# A helical minibinder against a sigma-70 region 2 protein

The binder covers a broad, mostly helical surface of an RNA polymerase sigma-70 region 2 domain-containing protein from Verrucomicrobiae. Nonpolar side chains line this surface, with several arginines around it, and the 72-residue binder lays two helices across it.

Target sequence: MDDVGNPGDSEVSQAFVGELANHQTAMLAFIRALMPGSSGARDLLQEVNIILWQKRTHFEPGTSFKAWSFQVIRYHLMNHRRRLASKGWLVFDDDLVERISPALEADPEELECRHQALHHCLSKLRPKDRALLQHRYASGAPLSDYAKAINRSAGTLKATLFNLRGTLRKCLERRFQEQGIPLP

Starting binder: GEEEEEEFEKAAKSLFNFFEKFLKDFHDDLKKAEKDGDEDEIEAIIILILSILALYKQTIQRLLEEYERKNQ

Folding the sequences together gives this model.
């Protein structure tokens, strides 16, 4: 005889396990994006898996498992910021995480569009402007070292960087608007 | 096996270290812009941080999917 009094618990647990399994790769990628350089991302994923399992009856059927699980990830990382930072990982503050998380939750197609927009906007810069950006952000060396190397003032290069960031912002915003991609 | 998993983790760590340099410098510039109250600069830096993170997340997700496919 079927146990009519308890089929909902078994069905909820089976459906939940399916959702959890289907989202593991996306959850791990999200953790790695929010904690760049983390060598313990899989351990953090397992911590989150335990939390999600413990809270599975709070998941509202018919709503997005991805949105709920990513919210739990954000909360977990924020609550453990000091522990994570002590391992030498880059830890974003709460305001930044809130600004960037909706876009990082986007489908792979939208993320690819954001990447292509960045590539497009960078390709329109003059070669010397791209080189300046590459030095500022990719080399890890002080801007003053680059200024010396090209016989220019650091102040002039800082002003150029300020203008380049504004130029890139306008280009990216235009591309995002054309493609229906939300701004941060 | 175990050697292939170690190579993946080494590649992922190298990718993280590369992007971490970008993100640290952008994040430092963001903190300076916030201290100065420069709203236009803040918005410019946030959209750039997001664009870099989007590329990073997509790259990692593709690497994870490729690893799973090779080791199923």
């Amino acid at each position: 005889m079927d146990d009519v009094g308890n089929p909902g618990d078994s069905e909820v647990s089976q459906a939940f396990v399916g959702e959890l399994a289907n989202h593991q790769t996306a959850m791990l990628a999200f953790i790695r994006a929010l904690m760049p350089g983390s060598s313990g991302a899989r351990d953090l994923l397992q911590e989150v898996n335990i939390i999600l399992w413990q809270k599975r009856t709070h998941f509202e059927p018919g709503t997005s498992f991805k949105a709920w699980s990513f919210q739990v990830i954000r909360y977990h990382l924020m609550n453990h910021r000091r522990r994570l930072a002590s391992k030498g990982w880059l830890v974003f503050d709460d305001d930044l995480v809130e600004r960037i998380s909706p876009a990082l939750e986007a489908d792979p197609e939208e993320l690819e569009c954001r990447h292509q927009a960045l590539h497009h906007c960078l390709s329109k810069l003059r070669p010397k402007d791209r080189a300046l950006l590459q030095h500022r952000y990719a080399s890890g060396a002080p801007l003053s070292d680059y200024a010396k190397a090209i016989n220019r003032s650091a102040g002039t290069l800082k002003a150029t960087l300020f203008n380049l960031r504004g130029t890139l912002r306008k280009c990216l915003e235009r591309r995002f608007q054309e493609q229906g991609i939300p701004l941060p | 096996g175990e050697e292939e998993e170690e190579e993946f983790e080494k590649a992922a760590k190298s990718l993280f270290n590369f992007f971490e340099k970008f993100l640290k410098d952008f994040h430092d510039d963001l903190k300076k812009a916030e201290k100065d109250g420069d709203e236009d600069e803040i918005e410019a830096i946030i959209i750039l941080i997001l664009s870099i993170l989007a590329l990073y997340k997509q790259t990692i997700q593709r690497l994870l999917e490729e690893y799973e496919r090779k080791n199923q």

All structures and binding outcomes here come from computation, and none has been measured. Each design is built on and compared with the template, the best design so far.

## Lys57Arg

Predicted binding is unchanged by Lys57Arg, on binder helix 2. Like lysine, arginine lies against target Ala29, Ala33, Leu104 and Leu111 and hydrogen-bonds to the Leu104 backbone. It loses target Phe30 and approaches the like-charged target Lys66, apparently at little net cost. The template keeps lysine.

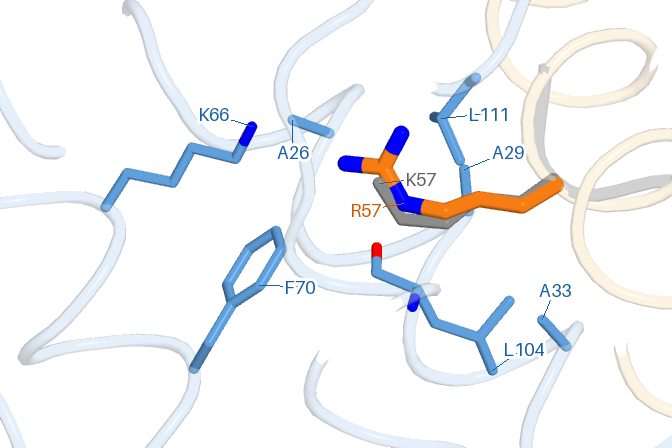
Lys57Arg near target Ala29, Ala33, Lys66 and Leu104, with the old side chain gray, the new one orange and target residues blue. In every panel, a dashed line is a polar contact in that particular model; the text follows the consensus of the predictions, so the two can differ.

## Arg62Lys

Arg62Lys leaves predicted binding about the same. Arginine, late in helix 2, forms a salt bridge with target Glu112, which lysine only grazes. That bridge seems dispensable, but the mutation brings no gain and is not kept.

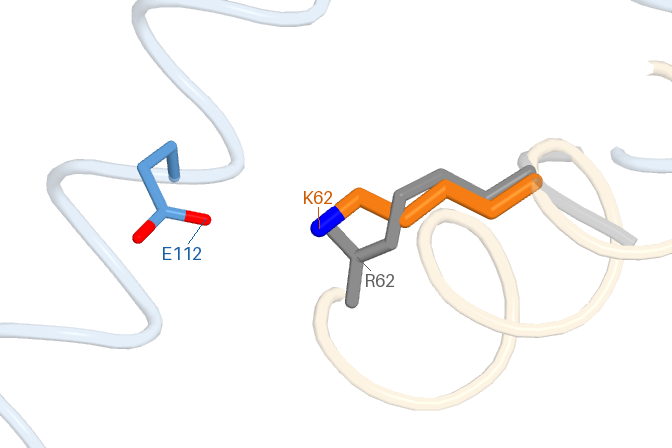
Arg62Lys beside target Glu112.

## Leu55Ile

With Leu55Ile, predicted binding is improved. Both side chains rest on target His115 from helix 2. Elsewhere, binder Phe16 gains target Pro36 and binder Leu53 loses target Ile100. The contacts do not clearly explain the gain. This design becomes the template.

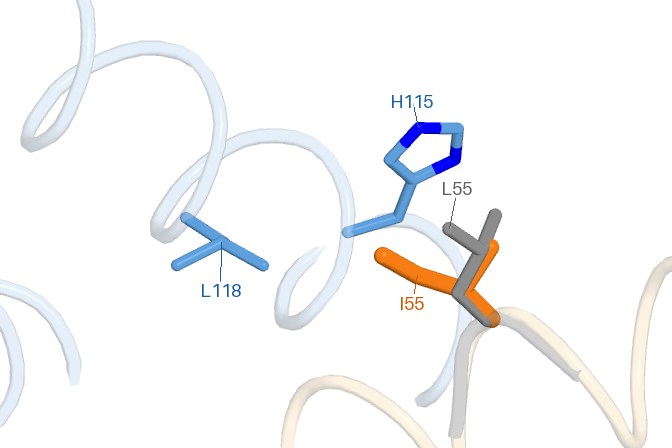
Leu55Ile with target His115 and Leu118.

## Leu30Ile

Leu30Ile greatly reduces predicted binding. Leucine on helix 1 leans against target Leu96, whereas the isoleucine design has no reliable modelled placement. Branching next to the backbone may suit this helical site poorly. Leucine stays.

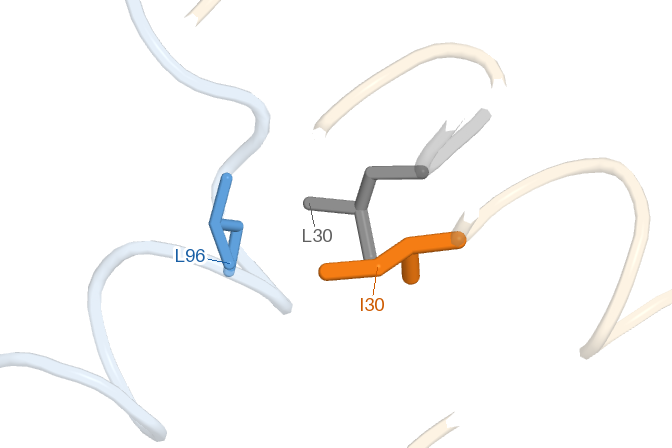
Leu30Ile near target Leu96.

## Phe16Leu + Glu43Gly + Ala44Phe + Ile55Leu

Together, Phe16Leu + Glu43Gly + Ala44Phe + Ile55Leu sharply reduce predicted binding. On helix 1, position 16 lets go of target Pro36 and Gly37. On helix 2, glycine forfeits the salt bridge to target Arg99 and may loosen the helix. Phe44 reaches target Leu133, Tyr137 and Leu168 but leaves Arg169, while Leu55 still touches target His115. No single mutation can be blamed, and none is kept.

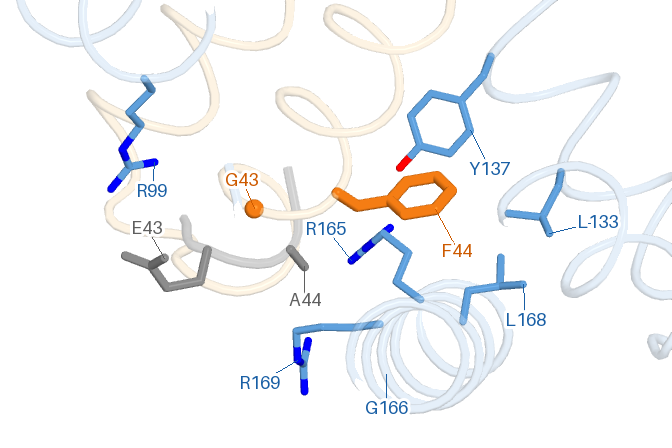
Ala44Phe and Glu43Gly among target Arg99, Tyr137, Arg165 and Arg169.

## Leu53Tyr

Under Leu53Tyr, predicted binding is much reduced. Leucine, midway along helix 2, sits among target Ala33, Phe92 and Leu104, and no dependable complex emerges with tyrosine. A larger ring with a polar hydroxyl probably fits this greasy site badly. The template stands.

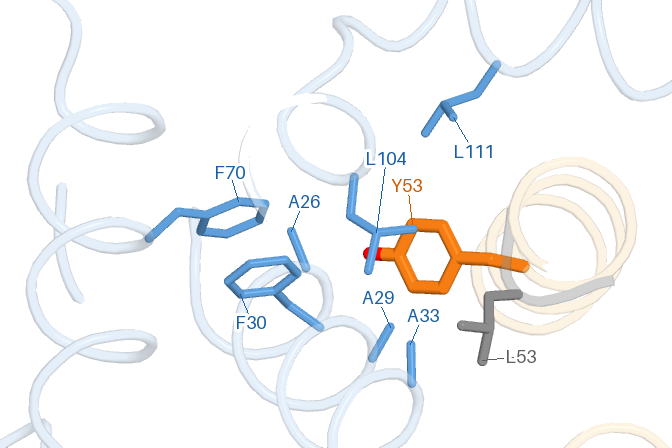
Leu53Tyr near target Phe30, Ala33 and Leu104.

## Glu41Lys

Glu41Lys reduces predicted binding by a wide margin. Glutamate, near the start of helix 2, touches target Phe162 and forms a salt bridge with target Arg165. The lysine design cannot be placed with confidence, plausibly because attraction to the arginine turns into repulsion. It is set aside.

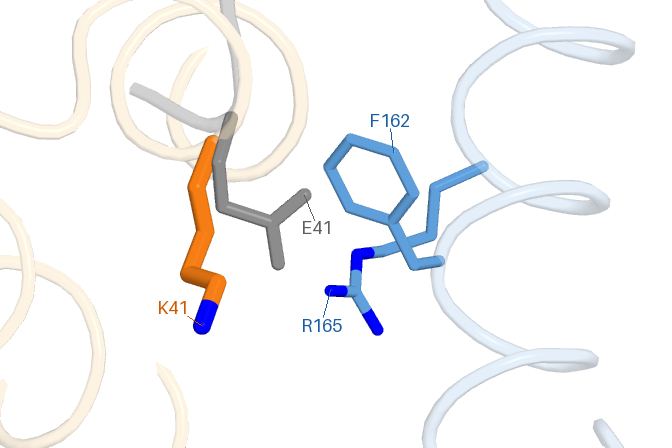
Glu41Lys beside target Phe162 and Arg165.

## Glu41Trp

For Glu41Trp, predicted binding is heavily reduced, and the binder's position is uncertain. Tryptophan might in principle stack on target Phe162, but it removes the charge that pairs with target Arg165 and adds considerable bulk. Either could matter. The template retains glutamate.

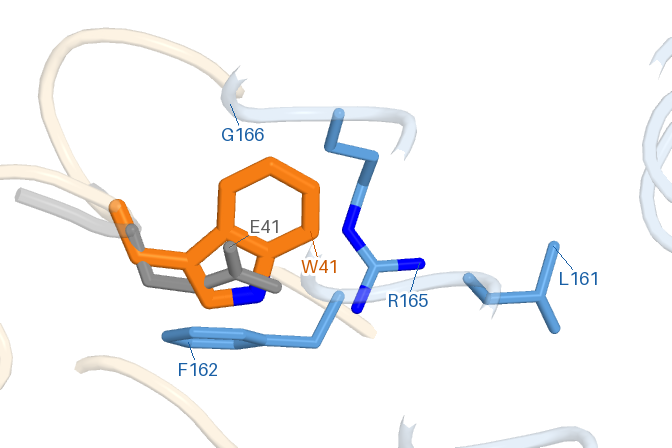
Glu41Trp laid onto the earlier design's pose, near target Phe162 and Arg165.

## Glu20Leu + Leu23Val + Asp29Thr + Tyr56Trp

The combination Glu20Leu + Leu23Val + Asp29Thr + Tyr56Trp leaves predicted binding greatly reduced. On helix 1, Leu20 gains target Pro36 and Gly37, and Val23 keeps Pro36 while adding target Phe92. Thr29, however, gives up aspartate's salt bridges to target Arg136 and Arg165 and its hydrogen bond to Tyr137. On helix 2, Trp56 keeps target Ala33 but loses Arg32. The lost polar network is a plausible cause, though it is not tested alone. The set is dropped.

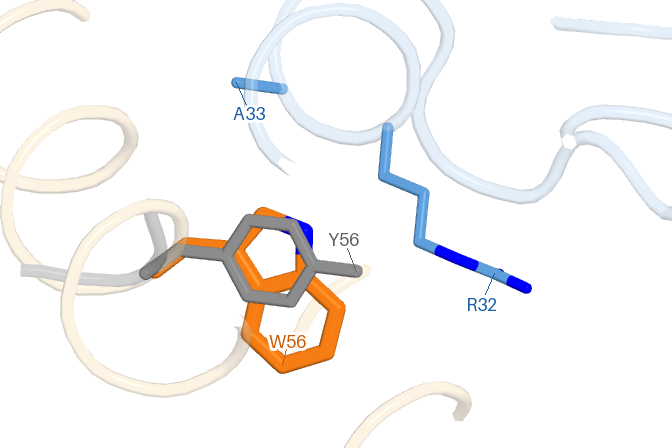
Tyr56Trp with target Arg32 and Ala33.

## Glu41Asp

Predicted binding is improved by Glu41Asp. The shorter acid preserves both the contact with target Phe162 and the salt bridge to target Arg165. Binder Asp38 now also touches Phe162, and binder Ile45 meets Arg165. Alongside the lysine and tryptophan results, this suggests that a compact negative side chain lets this end of the helix settle closer. Asp41 joins the template.

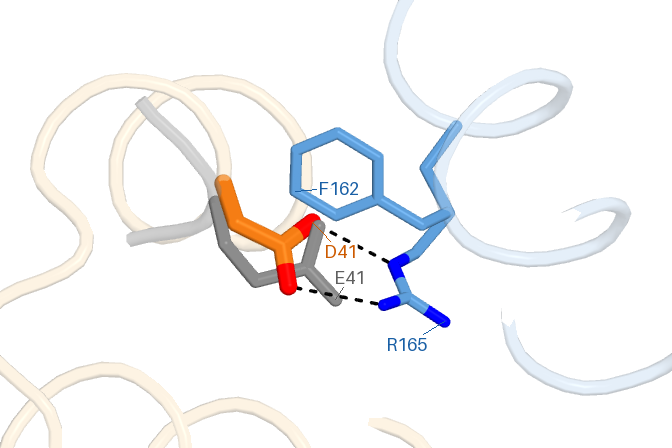
Glu41Asp beside target Phe162 and Arg165.

## Lys57Val

Lys57Val makes no appreciable difference to predicted binding. Valine touches only target Leu111, giving up lysine's contacts with target Ala29, Phe30, Ala33 and Leu104, including the backbone hydrogen bond. A new hydrogen bond from binder Gln58 to target His115 may partly compensate. Lysine remains, although its charge appears optional.

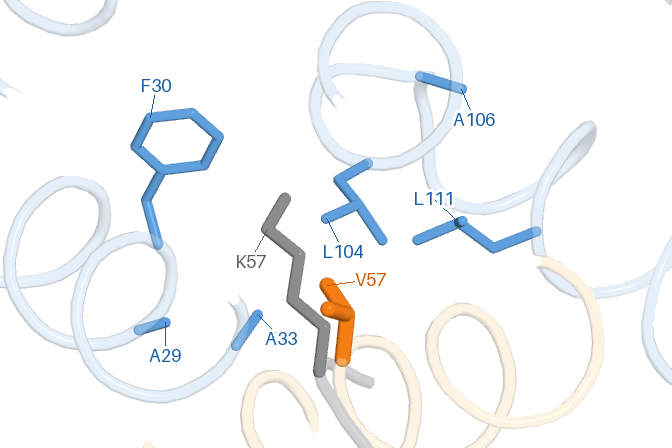
Lys57Val near target Ala29, Phe30, Leu104 and Leu111.

## Phe16Leu + Ile46Met + Lys57Ser + Leu64Phe

With Phe16Leu + Ile46Met + Lys57Ser + Leu64Phe, predicted binding is severely reduced, and no trustworthy arrangement is found. In the template, Phe16 covers target Pro36 and Gly37, Ile46 meets target Leu96, Arg99 and Pro184, Lys57 reaches target Leu104, and Leu64 lies on target Thr25, Leu28 and Ala29. Reshaping these scattered contacts at once obscures the cause. The template is unaltered.

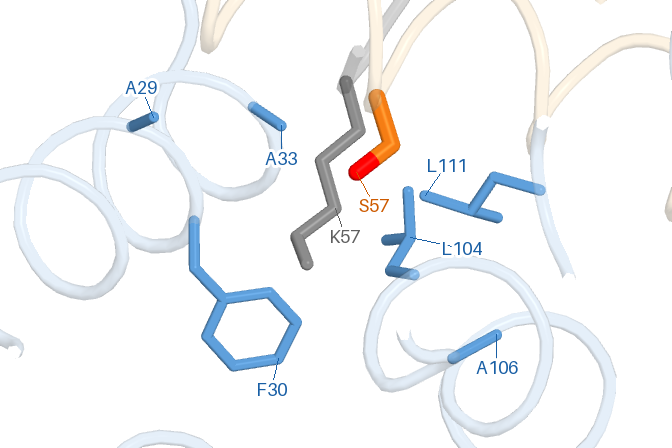
Lys57Ser near target Ala29, Phe30 and Leu104.

## Phe16Val + Leu48Val + Ile55Leu + Lys57Arg

Phe16Val + Leu48Val + Ile55Leu + Lys57Arg strongly reduces predicted binding. Val16 has no lasting target contact, and Val48 on helix 2 keeps target Leu168 but loses Arg165. Leu55 stays on target His115, while Arg57 again bonds to the target Leu104 backbone near Lys66. Arginine was neutral on the starting binder, so the smaller side chains and the reversal at 55 are likelier causes. Nothing carries forward.

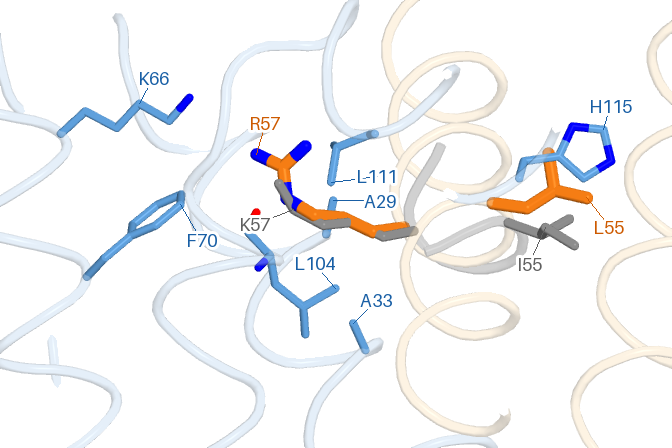
Lys57Arg and Ile55Leu among target Lys66, Leu104, Leu111 and His115.

## Phe22Ala + Leu30Tyr + Leu53Ala + Gln58Leu

Combining Phe22Ala + Leu30Tyr + Leu53Ala + Gln58Leu improves predicted binding. On helix 1, Ala22 largely withdraws from target Tyr137 and Ala138, while binder Phe18 takes up Ala138. Tyr30 keeps target Leu96, so this site accepts a ring despite the isoleucine result. Binder Glu20 also gains a salt bridge to target Arg32, as Glu9 loses one.

On helix 2, Ala53 retains target Leu104 but releases Phe92. Leu58 trades glutamine's hydrogen bond to target Glu112 for nonpolar contact spanning Pro108, Leu111 and Glu112. The gain cannot be assigned to any one mutation, and all four enter the template.

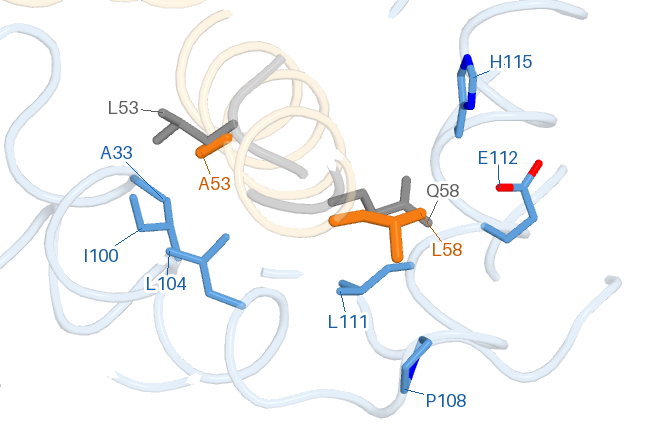
Gln58Leu and Leu53Ala with target Leu104, Pro108, Leu111 and Glu112.

## Glu65Leu

After Glu65Leu, predicted binding is unchanged. Either side chain, near the end of helix 2, only brushes target Thr25, so a nonpolar group probably has little to bury here. Glutamate stays.

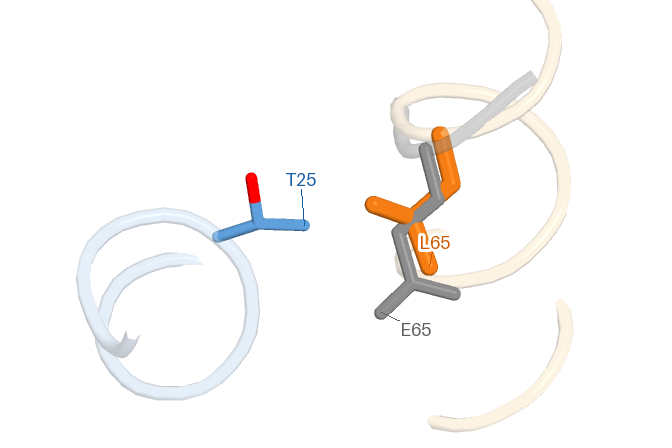
Glu65Leu near target Thr25.

## Glu9Asp

Glu9Asp has essentially no effect on predicted binding. Neither acid, early in helix 1, holds a persistent target contact in this setting, which likely explains the indifference. The mutation is not adopted.

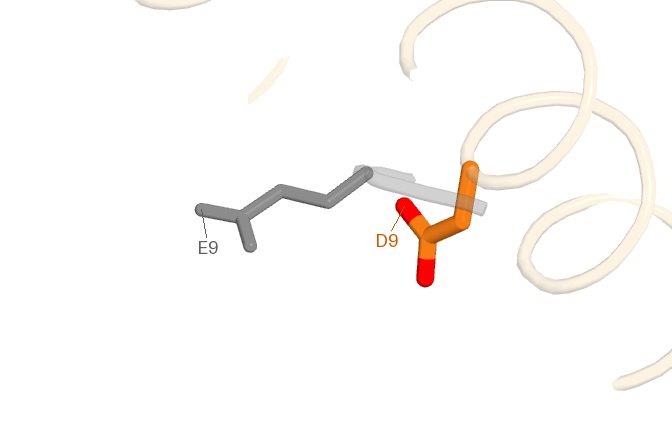
Glu9Asp with the old binder laid onto the new pose and no target residue close enough to draw.

## His27Val

Predicted binding holds level with His27Val. This helix 1 position keeps target Phe92 and exchanges target Leu90 for Val91. Binder Leu23 and Lys24 gain contacts on the same loop, while binder Lys31 loses its salt bridge to target Asp93. These shifts seem to cancel, and histidine is retained.

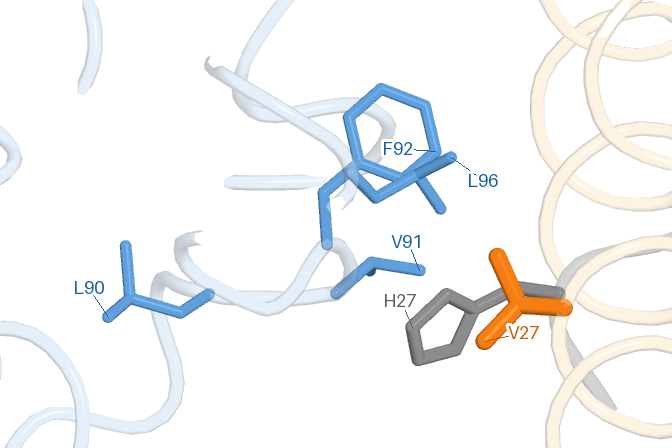
His27Val beside target Leu90, Val91 and Phe92.

## The resulting complex

The best design carries Phe22Ala + Leu30Tyr + Glu41Asp + Leu53Ala + Leu55Ile + Gln58Leu. Its predicted binding is greatly improved over the start, and its interface is confidently modelled.

Final binder: GEEEEEEFEKAAKSLFNFFEKALKDFHDDYKKAEKDGDEDDIEAIIILILSIAAIYKLTIQRLLEEYERKNQ

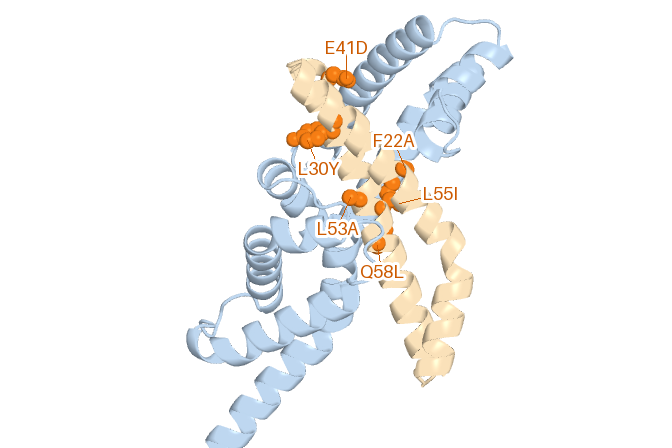
The whole final complex, with the target pale blue, the binder pale orange and side chains that differ from the start as orange spheres.

## What this target wants

The predictions favor a nonpolar helix 2 face. Binder Ile46, Ile47, Leu48, Ile49 and Leu50 cover target Leu96, Ile100, Leu168, Leu172 and Phe176, while Ile60 and Leu64 cover target Ala29 and Leu28, though none is tested alone. Isoleucine is preferred to leucine at binder position 55, against target His115. Alanine at 53 and leucine at 58 are supported as part of a combination.

Acids are favored opposite the target's arginines. The clearest case is a short acid at binder position 41, facing target Arg165. Binder Asp25, Asp29 and Glu43 extend the pattern to target Arg136 and Arg99. On helix 1, leucine or, in combination, tyrosine at 30 suits target Leu96. Binder Phe16 appears worth keeping, although it is only ever replaced alongside other residues.

The predictions argue against lysine or tryptophan at binder position 41, tyrosine at 53 and isoleucine at 30, and more tentatively against removing the acids at 29 and 43. Binder positions 9, 27, 57, 62 and 65 tolerate the single substitutions tried, without predicted gain.